Target, the cell division protein DivIVA from Alicyclobacillaceae (possibly a single domain of it): MGKKKYFTLAEANALVPRLETMLGQLQGLKRDLQRKYHQLQEIKKAYSEASTLQRDAFFQEEAELEFLMWSANSMLQQILDTGVEVKDIDTGLCDFYAVMGGQEIYLCWKQGEPEITHWHGIYEGFIGRKKFE

Starting binder, a nanobody (VHH) of 120 residues: QLQLQESGPGLVKPSETLSLTCTVSGGSIRVVIYYWSWIRQPPGKGLEWIGHIYPNGSTKYNPSLKNRVTISVDTSKNQFSLKLSSVTAADTAVYYCARGLGVMDLELSRGQGTLVTVSS

In silico complex, binder last:
């Protein structure tokens, strides 16, 4: 359990362009992982007993999968190091821990929104988010 | 090389709490793209997902078991654990721990499993 960073609205909005880029990169790595994983499963099905050359190619494909996993870990860690909470990678849902009116809340942003315009309570989610006045 | 090893009592009395630990070696439980799961297979039946935990302590549980299940992580020991309360004979199963890839919701590795029998 790490310590939470509290954001002001200005601090969180300053991160939005960077989060757009990092989330896009993470989503691309996810697609590459899905493709590589499927490729490896097809190779396994085709070769129940592989030649030396086929085994070398299989090891190279496994190494590429591991590299993609390491890259995804590095990108996700960079996102998390900003202090943001990623709630859904595919849709780009992010929450920023903040205080509003003496209450702890989340500033709520979805990838594609040009700035943060919503918030929700700690135990509420995206569905329950409310627009700023 | 990643290894997952289940440990705990093989026999649990009805109404008591089943408690298992998974020790992770050859990899770190802190890696943020992974989640850590408990799965079981009752004799003669299919696999049933129990739940999983992320390195930050966030959990998801099978709704049919949610009120009886606690999964926890101890990053200092590179371990995660299962507690299943109020067990009955229906909870007799082979229990597996597993590592999944959270970005793709995909099981990557599974332990050998340990049989837990619920009996008087």
């Amino acid at each position: 359990m790490g310590k939470k960073k509290y954001f002001t609205l200005a601090e969180a909005n300053a991160l939005v362009p960077r989060l757009e880029t990092m989330l896009g990169q993470l989503q691309g790595l996810k697609r590459d992982l899905q493709r590589k994983y499927h490729q490896l499963q097809e190779i396994k099905k085709a070769y129940s007993e592989a030649s030396t050359l086929q085994r070398d190619a299989f090891f190279q494909e496994e190494a590429e999968l591991e590299f993609l996993m390491w890259s995804a870990n590095s990108m996700l860690q960079q996102i998390l190091d900003t202090g943001v909470e990623v709630k859904d990678i595919d849709t780009g849902l992010c929450d920023f821990y903040a205080v509003m009116g003496g209450q702890e809340i989340y500033l709520c942003w979805k990838q594609g929104e040009p700035e943060i315009t919503h918030w929700h309570g700690i135990y509420e989610g995206f569905i329950g988010r409310k627009k700023f006045e | 090389q990643l290894q997952l090893q289940e440990s705990g009592p093989g026999l649990v009395k009805p109404s008591e709490t089943l408690s298992l630990t998974c020790t992770v070696s050859g990899g770190s439980i802190r890696v943020v793209i992974y989640y850590w799961s408990w799965i079981r297979q009752p004799p003669g039946k299919g696999l049933e997902w129990i739940g999983h935990i992320y390195p930050n302590g966030s959990t998801k549980y099978n709704p049919s078991l949610k009120n009886r299940v606690t999964i926890s992580v101890d990053t200092s020991k590179n371990q995660f654990s299962l507690k299943l309360s109020s067990v009955t004979a229906a909870d007799t199963a082979v229990y597996y721990c597993a590592r999944g890839l959270g970005v793709m919701d995909l099981e990557l590795s599974r332990g050998q499993g340990t049989l837990v029998t619920v009996s008087s």

The site was largely helical. In the binder's CDR1, residues 31 to 34 lay against target Met69, Ala72, Asn73, Leu76, Gln77 and Leu80. In CDR3, Val103, Met104 and Leu106 met target Lys30, Leu33, Gln34 and Tyr37, along with the loop residue Ile89. Numbering is sequential along each chain and follows no antibody scheme. All structures and outcomes here were computed from models of the interface, and none was measured.

The first mutation, p.Leu106Trp in CDR3, appeared highly detrimental to predicted binding. Leucine had rested against target Tyr37, whereas the tryptophan mutant could not be placed reliably. The indole was probably too bulky for this spot. The starting sequence remained the working design, meaning the best so far and the parent of the next mutant.

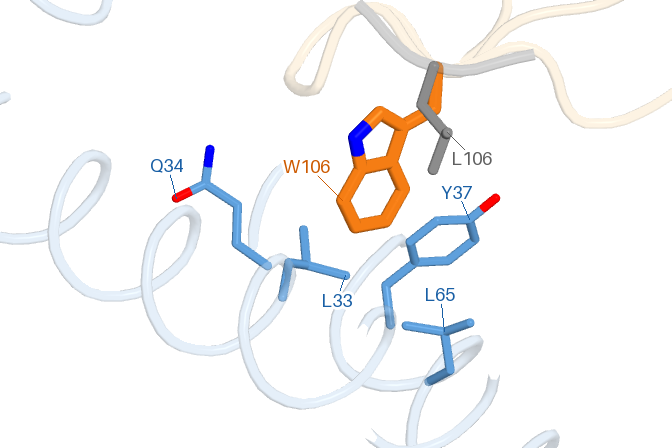
The p.Leu106Trp mutation, with the old side chain in gray, the new one in orange, and target Leu33, Gln34, Tyr37 and Leu65 in blue. Only one of the repeated predictions is pictured each time, with dashes for its possible hydrogen bonds; the text follows the consensus of the predictions, so the two can differ.

The p.Leu108Asn mutant was predicted to bind far less avidly than the working design. This CDR3 leucine had only grazed target Met69, yet a polar amide in its place left no dependable pose. So light a contact did not explain so large a loss.

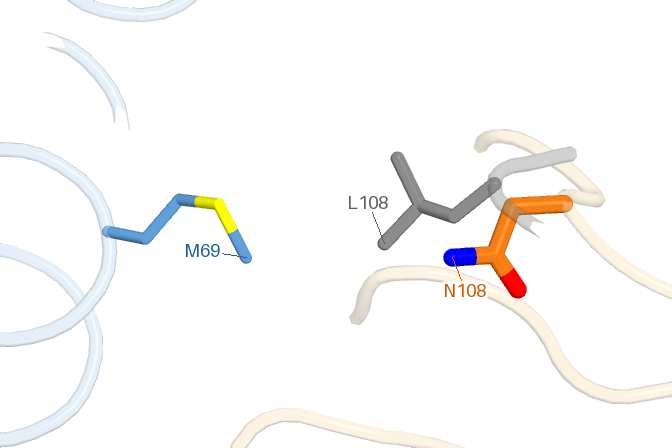
The p.Leu108Asn mutation beside target Met69.

By the model's reckoning, p.Val31Ser in CDR1 made a much weaker binder than the working design. Valine had leaned on target Asn73, and with serine the binder's placement became uncertain. A small hydroxyl side chain may have offered too little nonpolar surface.

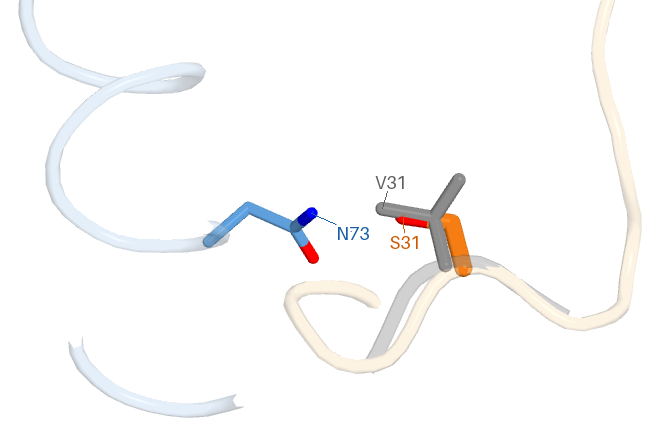
The p.Val31Ser mutant laid onto the earlier design's pose, with target Asn73.

With p.Leu106Val, predicted engagement with the target intensified. Valine kept the contact with target Tyr37, while binder Leu101 gained packing against target Leu33 and Met69. The shorter side chain may have let CDR3 settle closer, which would also fit the poor result with tryptophan. This mutant became the working design.

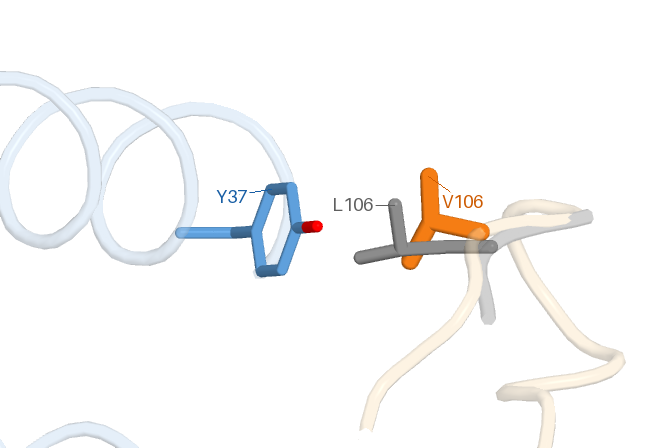
The p.Leu106Val mutation beside target Tyr37.

For p.Glu107Tyr in CDR3, computed affinity fell steeply relative to the working design. The backbone of Glu107 had formed a hydrogen bond to target Tyr37, and the mutant had no trustworthy pose. Tyrosine has the same backbone atoms, so the effect was perhaps indirect, through loop shape or the lost charge.

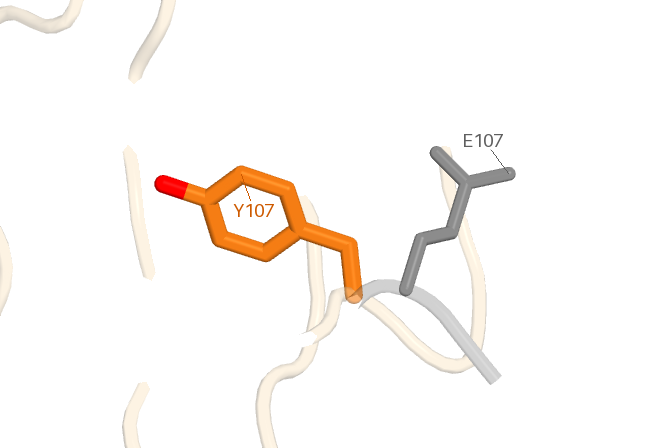
The p.Glu107Tyr mutation, with no target residue near enough to be drawn.

The p.Leu101Trp mutation in CDR3 appeared very harmful to modelled binding. Tryptophan kept leucine's contacts with target Leu33 and Met69 and added packing and a hydrogen bond to target Asn73, but the pose shifted. Binder Ile33 traded target Met69 for Gln77, and binder Tyr54 and Asn56 reached target Leu80. Meanwhile binder Val32 lost its backbone hydrogen bond to target Asn73 and its packing against Leu76. The large ring seemed to have displaced CDR1, at a cost the new contacts did not repay.

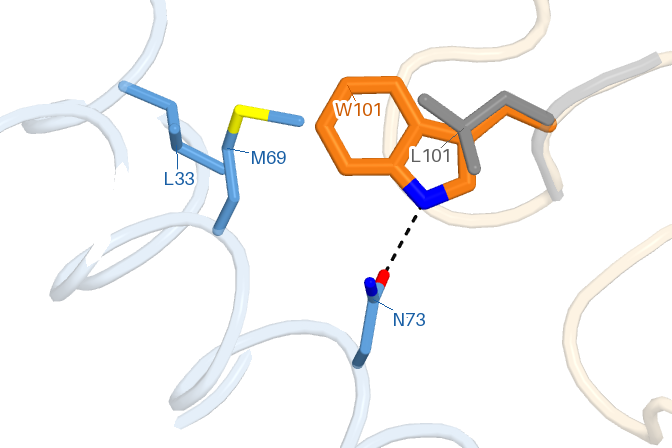
The p.Leu101Trp mutation with target Leu33, Met69 and Asn73, the old binder laid onto the new pose.

The p.Val31Asp mutant was expected to bind much less avidly than the working design. Valine's contact with target Asn73 gave way to an uncertain placement. Aspartate can hydrogen-bond to an amide, but stripping water from its charge is costly, and this position probably preferred a nonpolar group.

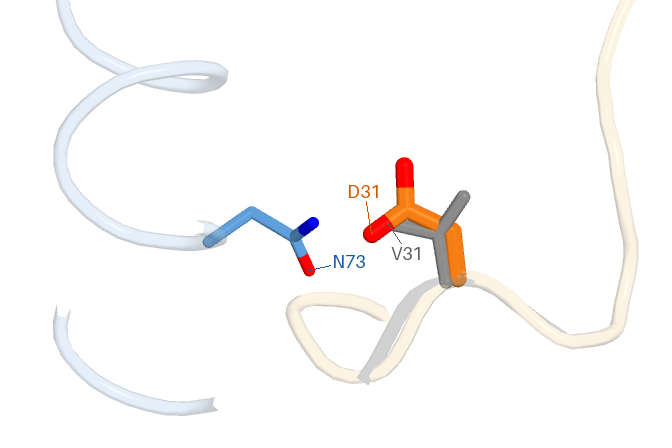
The p.Val31Asp mutant laid onto the earlier design's pose, with target Asn73.

The p.Val31Ser mutation, now made alongside Val106, gave a far weaker binder than the working design by the model's estimate. Once more, replacing the valine that touched target Asn73 left no reliable pose. The improvement in CDR3 evidently did not make serine tolerable in CDR1.

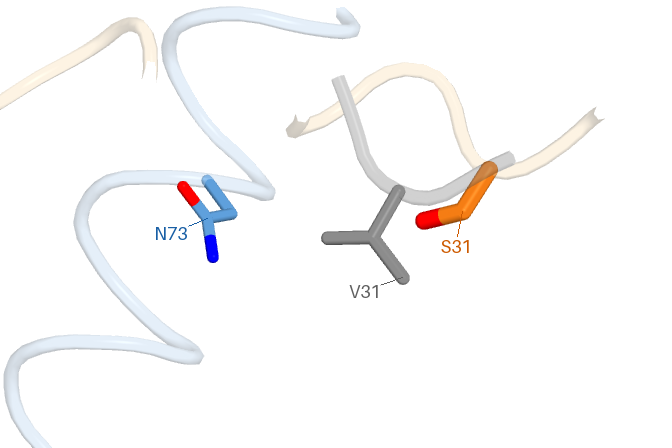
The p.Val31Ser mutation beside target Asn73.

With p.Ile33Leu in CDR1, predicted engagement faded. Isoleucine had contacted target Met69, Ala72, Asn73 and Leu76. Leucine lost Leu76, though it kept the others and gained a backbone hydrogen bond to Asn73. Because the two residues are isomers, the result pointed to shape, particularly where the side chain branches.

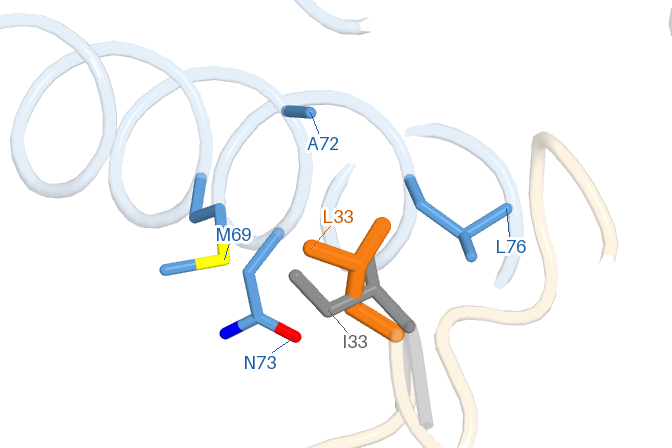
The p.Ile33Leu mutation among target Met69, Ala72, Asn73 and Leu76.

For p.Leu101Ser, modelled affinity dropped far below that of the working design. Leucine had bridged target Leu33 and Met69, and the serine mutant found no convincing position. Serine was presumably too short and too polar to span those hydrophobic side chains.

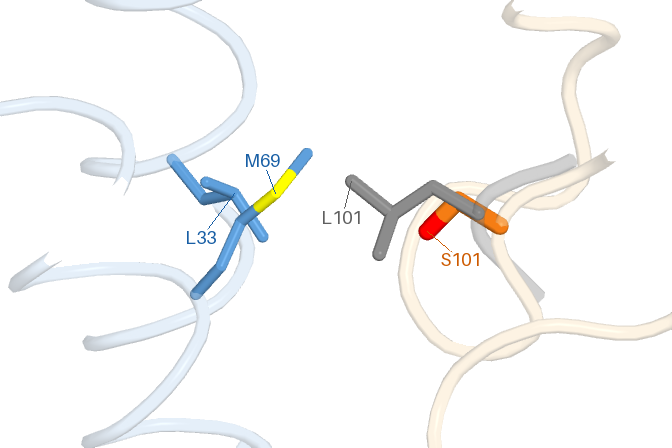
The p.Leu101Ser mutation with target Leu33 and Met69.

The p.Tyr34Gly mutation in CDR1 appeared severely detrimental to predicted binding. In the working design the tyrosine only brushed target Met69, yet without it the complex could not be modelled with confidence. That contact hardly accounted for the result. The ring may have supported the loops, or glycine may have loosened the backbone.

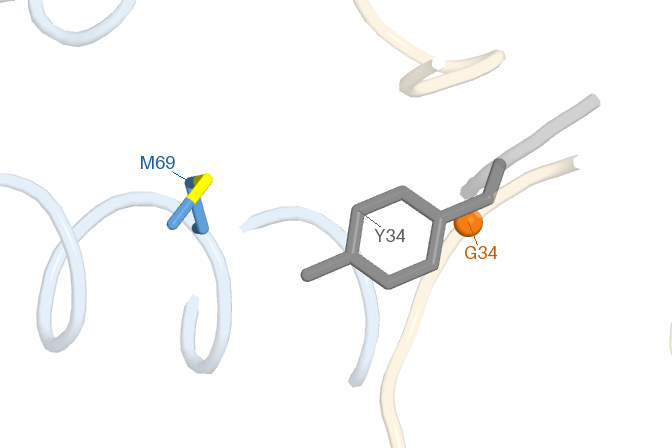
The p.Tyr34Gly mutation beside target Met69.

The p.Val32Thr mutant was predicted to bind far less avidly than the working design. This CDR1 valine had nestled against target Leu76, Gln77 and Leu80, its backbone hydrogen-bonded to Asn73. With threonine, no credible pose emerged. The two residues are nearly the same shape, so the likely cause was a hydroxyl replacing a methyl next to the target's leucines.

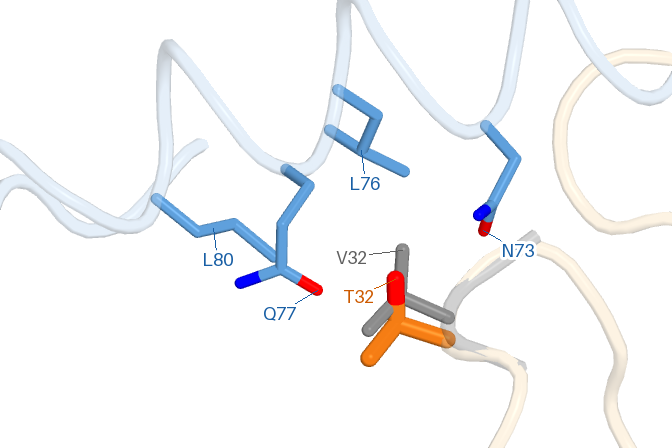
The p.Val32Thr mutant laid onto the earlier design's pose, with target Asn73, Leu76, Gln77 and Leu80.

As the model judged it, p.Glu107Ile made a much weaker binder than the working design. The backbone hydrogen bond to target Tyr37 gave way to a glancing touch, and binder Ile33 lost contact with target Ala72. Together with the tyrosine mutant, this suggested that glutamate helped hold CDR3 in a suitable conformation.

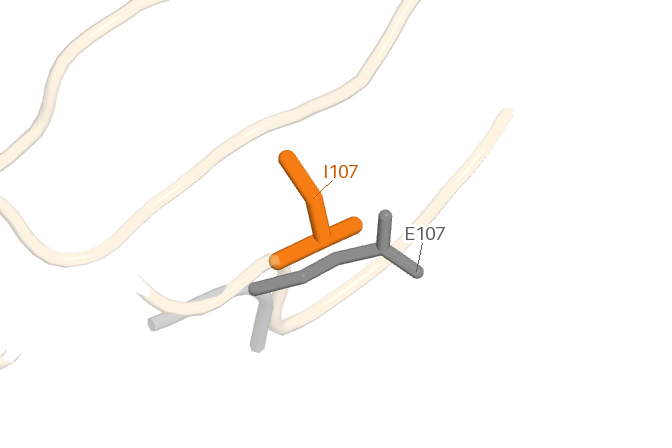
The p.Glu107Ile mutation, with no target residue close enough to appear.

With p.Ile33Met, computed engagement faded sharply. Methionine still met target Met69 and Asn73 and added a backbone hydrogen bond to the latter, but it gave up Ala72 and Leu76. A flexible, unbranched chain probably fitted this patch less well than the compact isoleucine.

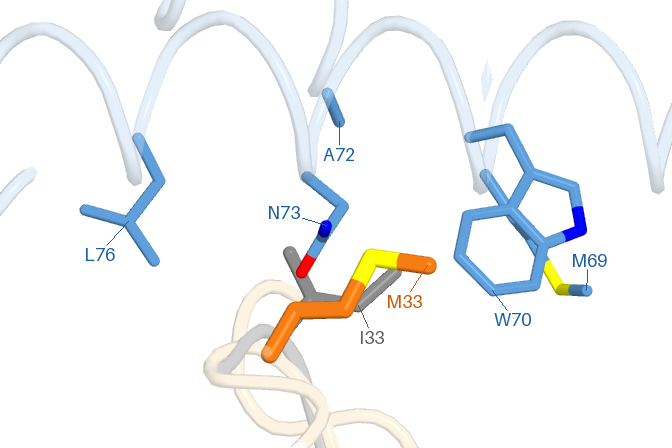
The p.Ile33Met mutation among target Met69, Trp70, Ala72, Asn73 and Leu76.

For p.Met104Leu in CDR3, predicted affinity rose above that of the working design. Leucine retained the contacts with target Leu33, Gln34 and Tyr37 and added Lys30, although binder Leu101 lost its contact with target Leu33. The branched side chain may have fitted more snugly, taking advantage of the lysine's hydrocarbon stem. The mutation joined Val106 in the working design.

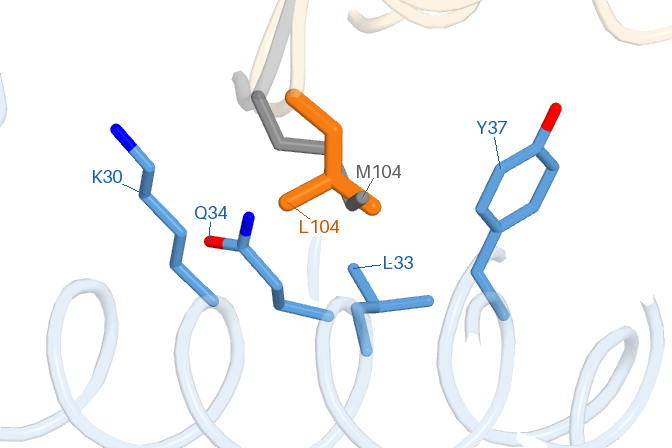
The p.Met104Leu mutation among target Lys30, Leu33, Gln34 and Tyr37.

The p.Ile33Gly mutation appeared strongly detrimental to modelled binding. Isoleucine had been covering target Met69, Ala72 and Asn73, whereas glycine scarcely reached Asn73. Binder Val31 also lost target Asn73, and binder Val32 lost target Leu76 and Leu80. New packing of binder Leu101 against target Leu33, and of binder Val103 against target Lys30, did not compensate. The isoleucine seemed to brace its CDR1 neighbours.

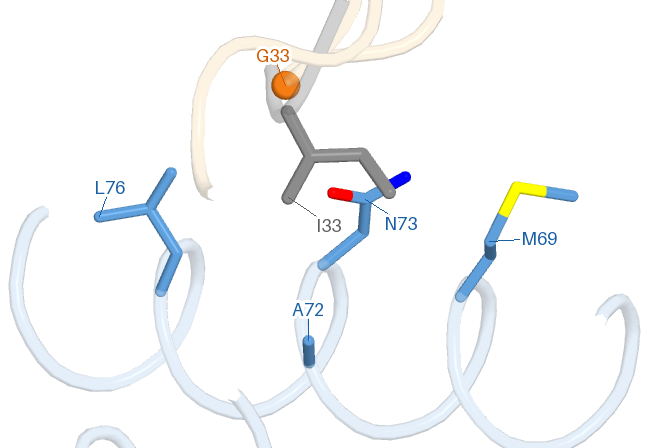
The p.Ile33Gly mutation among target Met69, Ala72, Asn73 and Leu76.

The p.Leu101Phe mutant was expected to bind more avidly than the working design. Leucine by then rested only on target Met69, and phenylalanine restored the bridge to target Leu33. Binder Tyr34 and Val103 gained packing against target Met69 and Lys30, respectively, while binder Val31, Ile33 and Leu108 lost their respective contacts with target Asn73, Ala72 and Met69. A phenyl ring apparently supplied the hydrophobic reach that serine lacked without the disruptive bulk of tryptophan. This mutation was carried forward too.

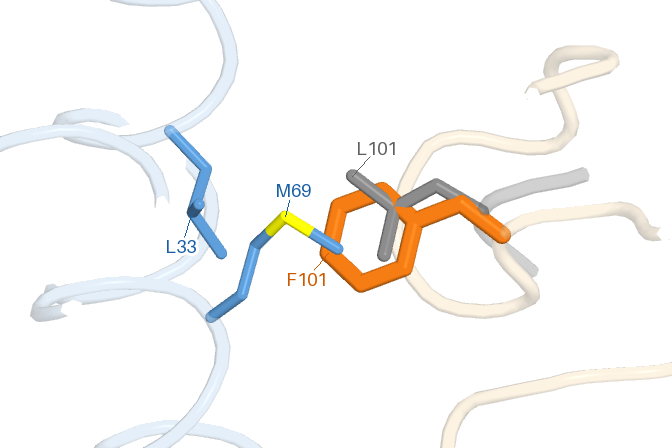
The p.Leu101Phe mutation with target Leu33 and Met69.

By the model's reckoning, p.Ile33Val gave about as good a binder as the working design. Isoleucine had contacted target Met69 and Asn73, whereas valine contacted Asn73 and Leu76 and made a backbone hydrogen bond to Asn73. Both branch at the beta carbon, which may explain why valine was tolerated where leucine, methionine and glycine, tested in earlier backgrounds, were not. The working design kept isoleucine.

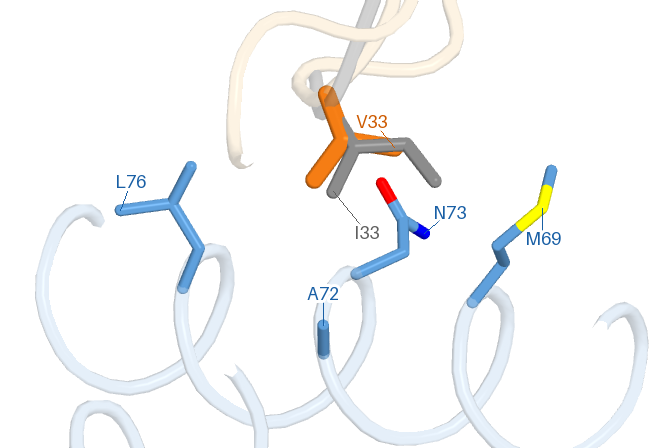
The p.Ile33Val mutation among target Met69, Ala72, Asn73 and Leu76.

The best design of the series carried p.Leu101Phe, p.Met104Leu and p.Leu106Val, all in CDR3. It ranked far above the start in predicted binding, and its interface was modelled with confidence.

Final sequence: QLQLQESGPGLVKPSETLSLTCTVSGGSIRVVIYYWSWIRQPPGKGLEWIGHIYPNGSTKYNPSLKNRVTISVDTSKNQFSLKLSSVTAADTAVYYCARGFGVLDVELSRGQGTLVTVSS

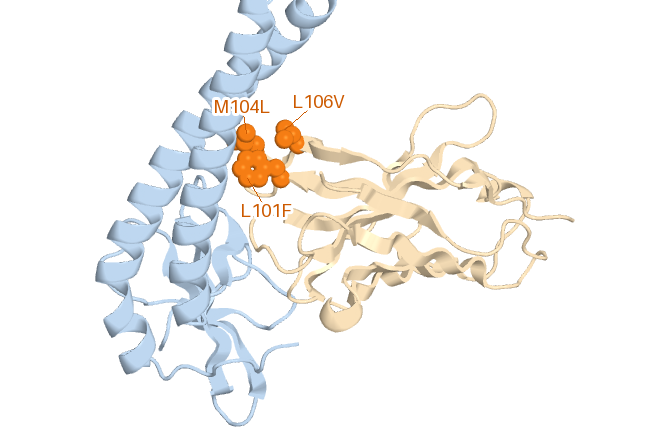
The whole final complex, with the target in pale blue, the binder in pale orange, and the side chains that differ from the start as orange spheres.

Against this target, the predictions favored closely fitted hydrophobic side chains on two binder loops. In CDR1 they favored valine at 31, which ended up against target Trp70, and valine at 32, against target Leu76, Gln77 and Leu80. Position 33 did best with beta-branched isoleucine or valine beside target Asn73, and position 34 with its tyrosine beside target Met69. In CDR3 they favored phenylalanine at 101 to bridge target Leu33 and Met69, leucine at 104 against target Lys30, Leu33, Gln34 and Tyr37, and a small valine at 106 against target Tyr37. Backbone hydrogen bonds from binder Val32 to target Asn73 and from binder Val103 to target Lys30 completed the interface.

The predictions disfavored small polar residues at binder positions 31, 32 and 101, tryptophan at 101 or 106, glycine at 33 or 34, and leucine or methionine at 33. They also favored keeping binder Glu107 and Leu108, although those side chains made little contact with the target in the final model.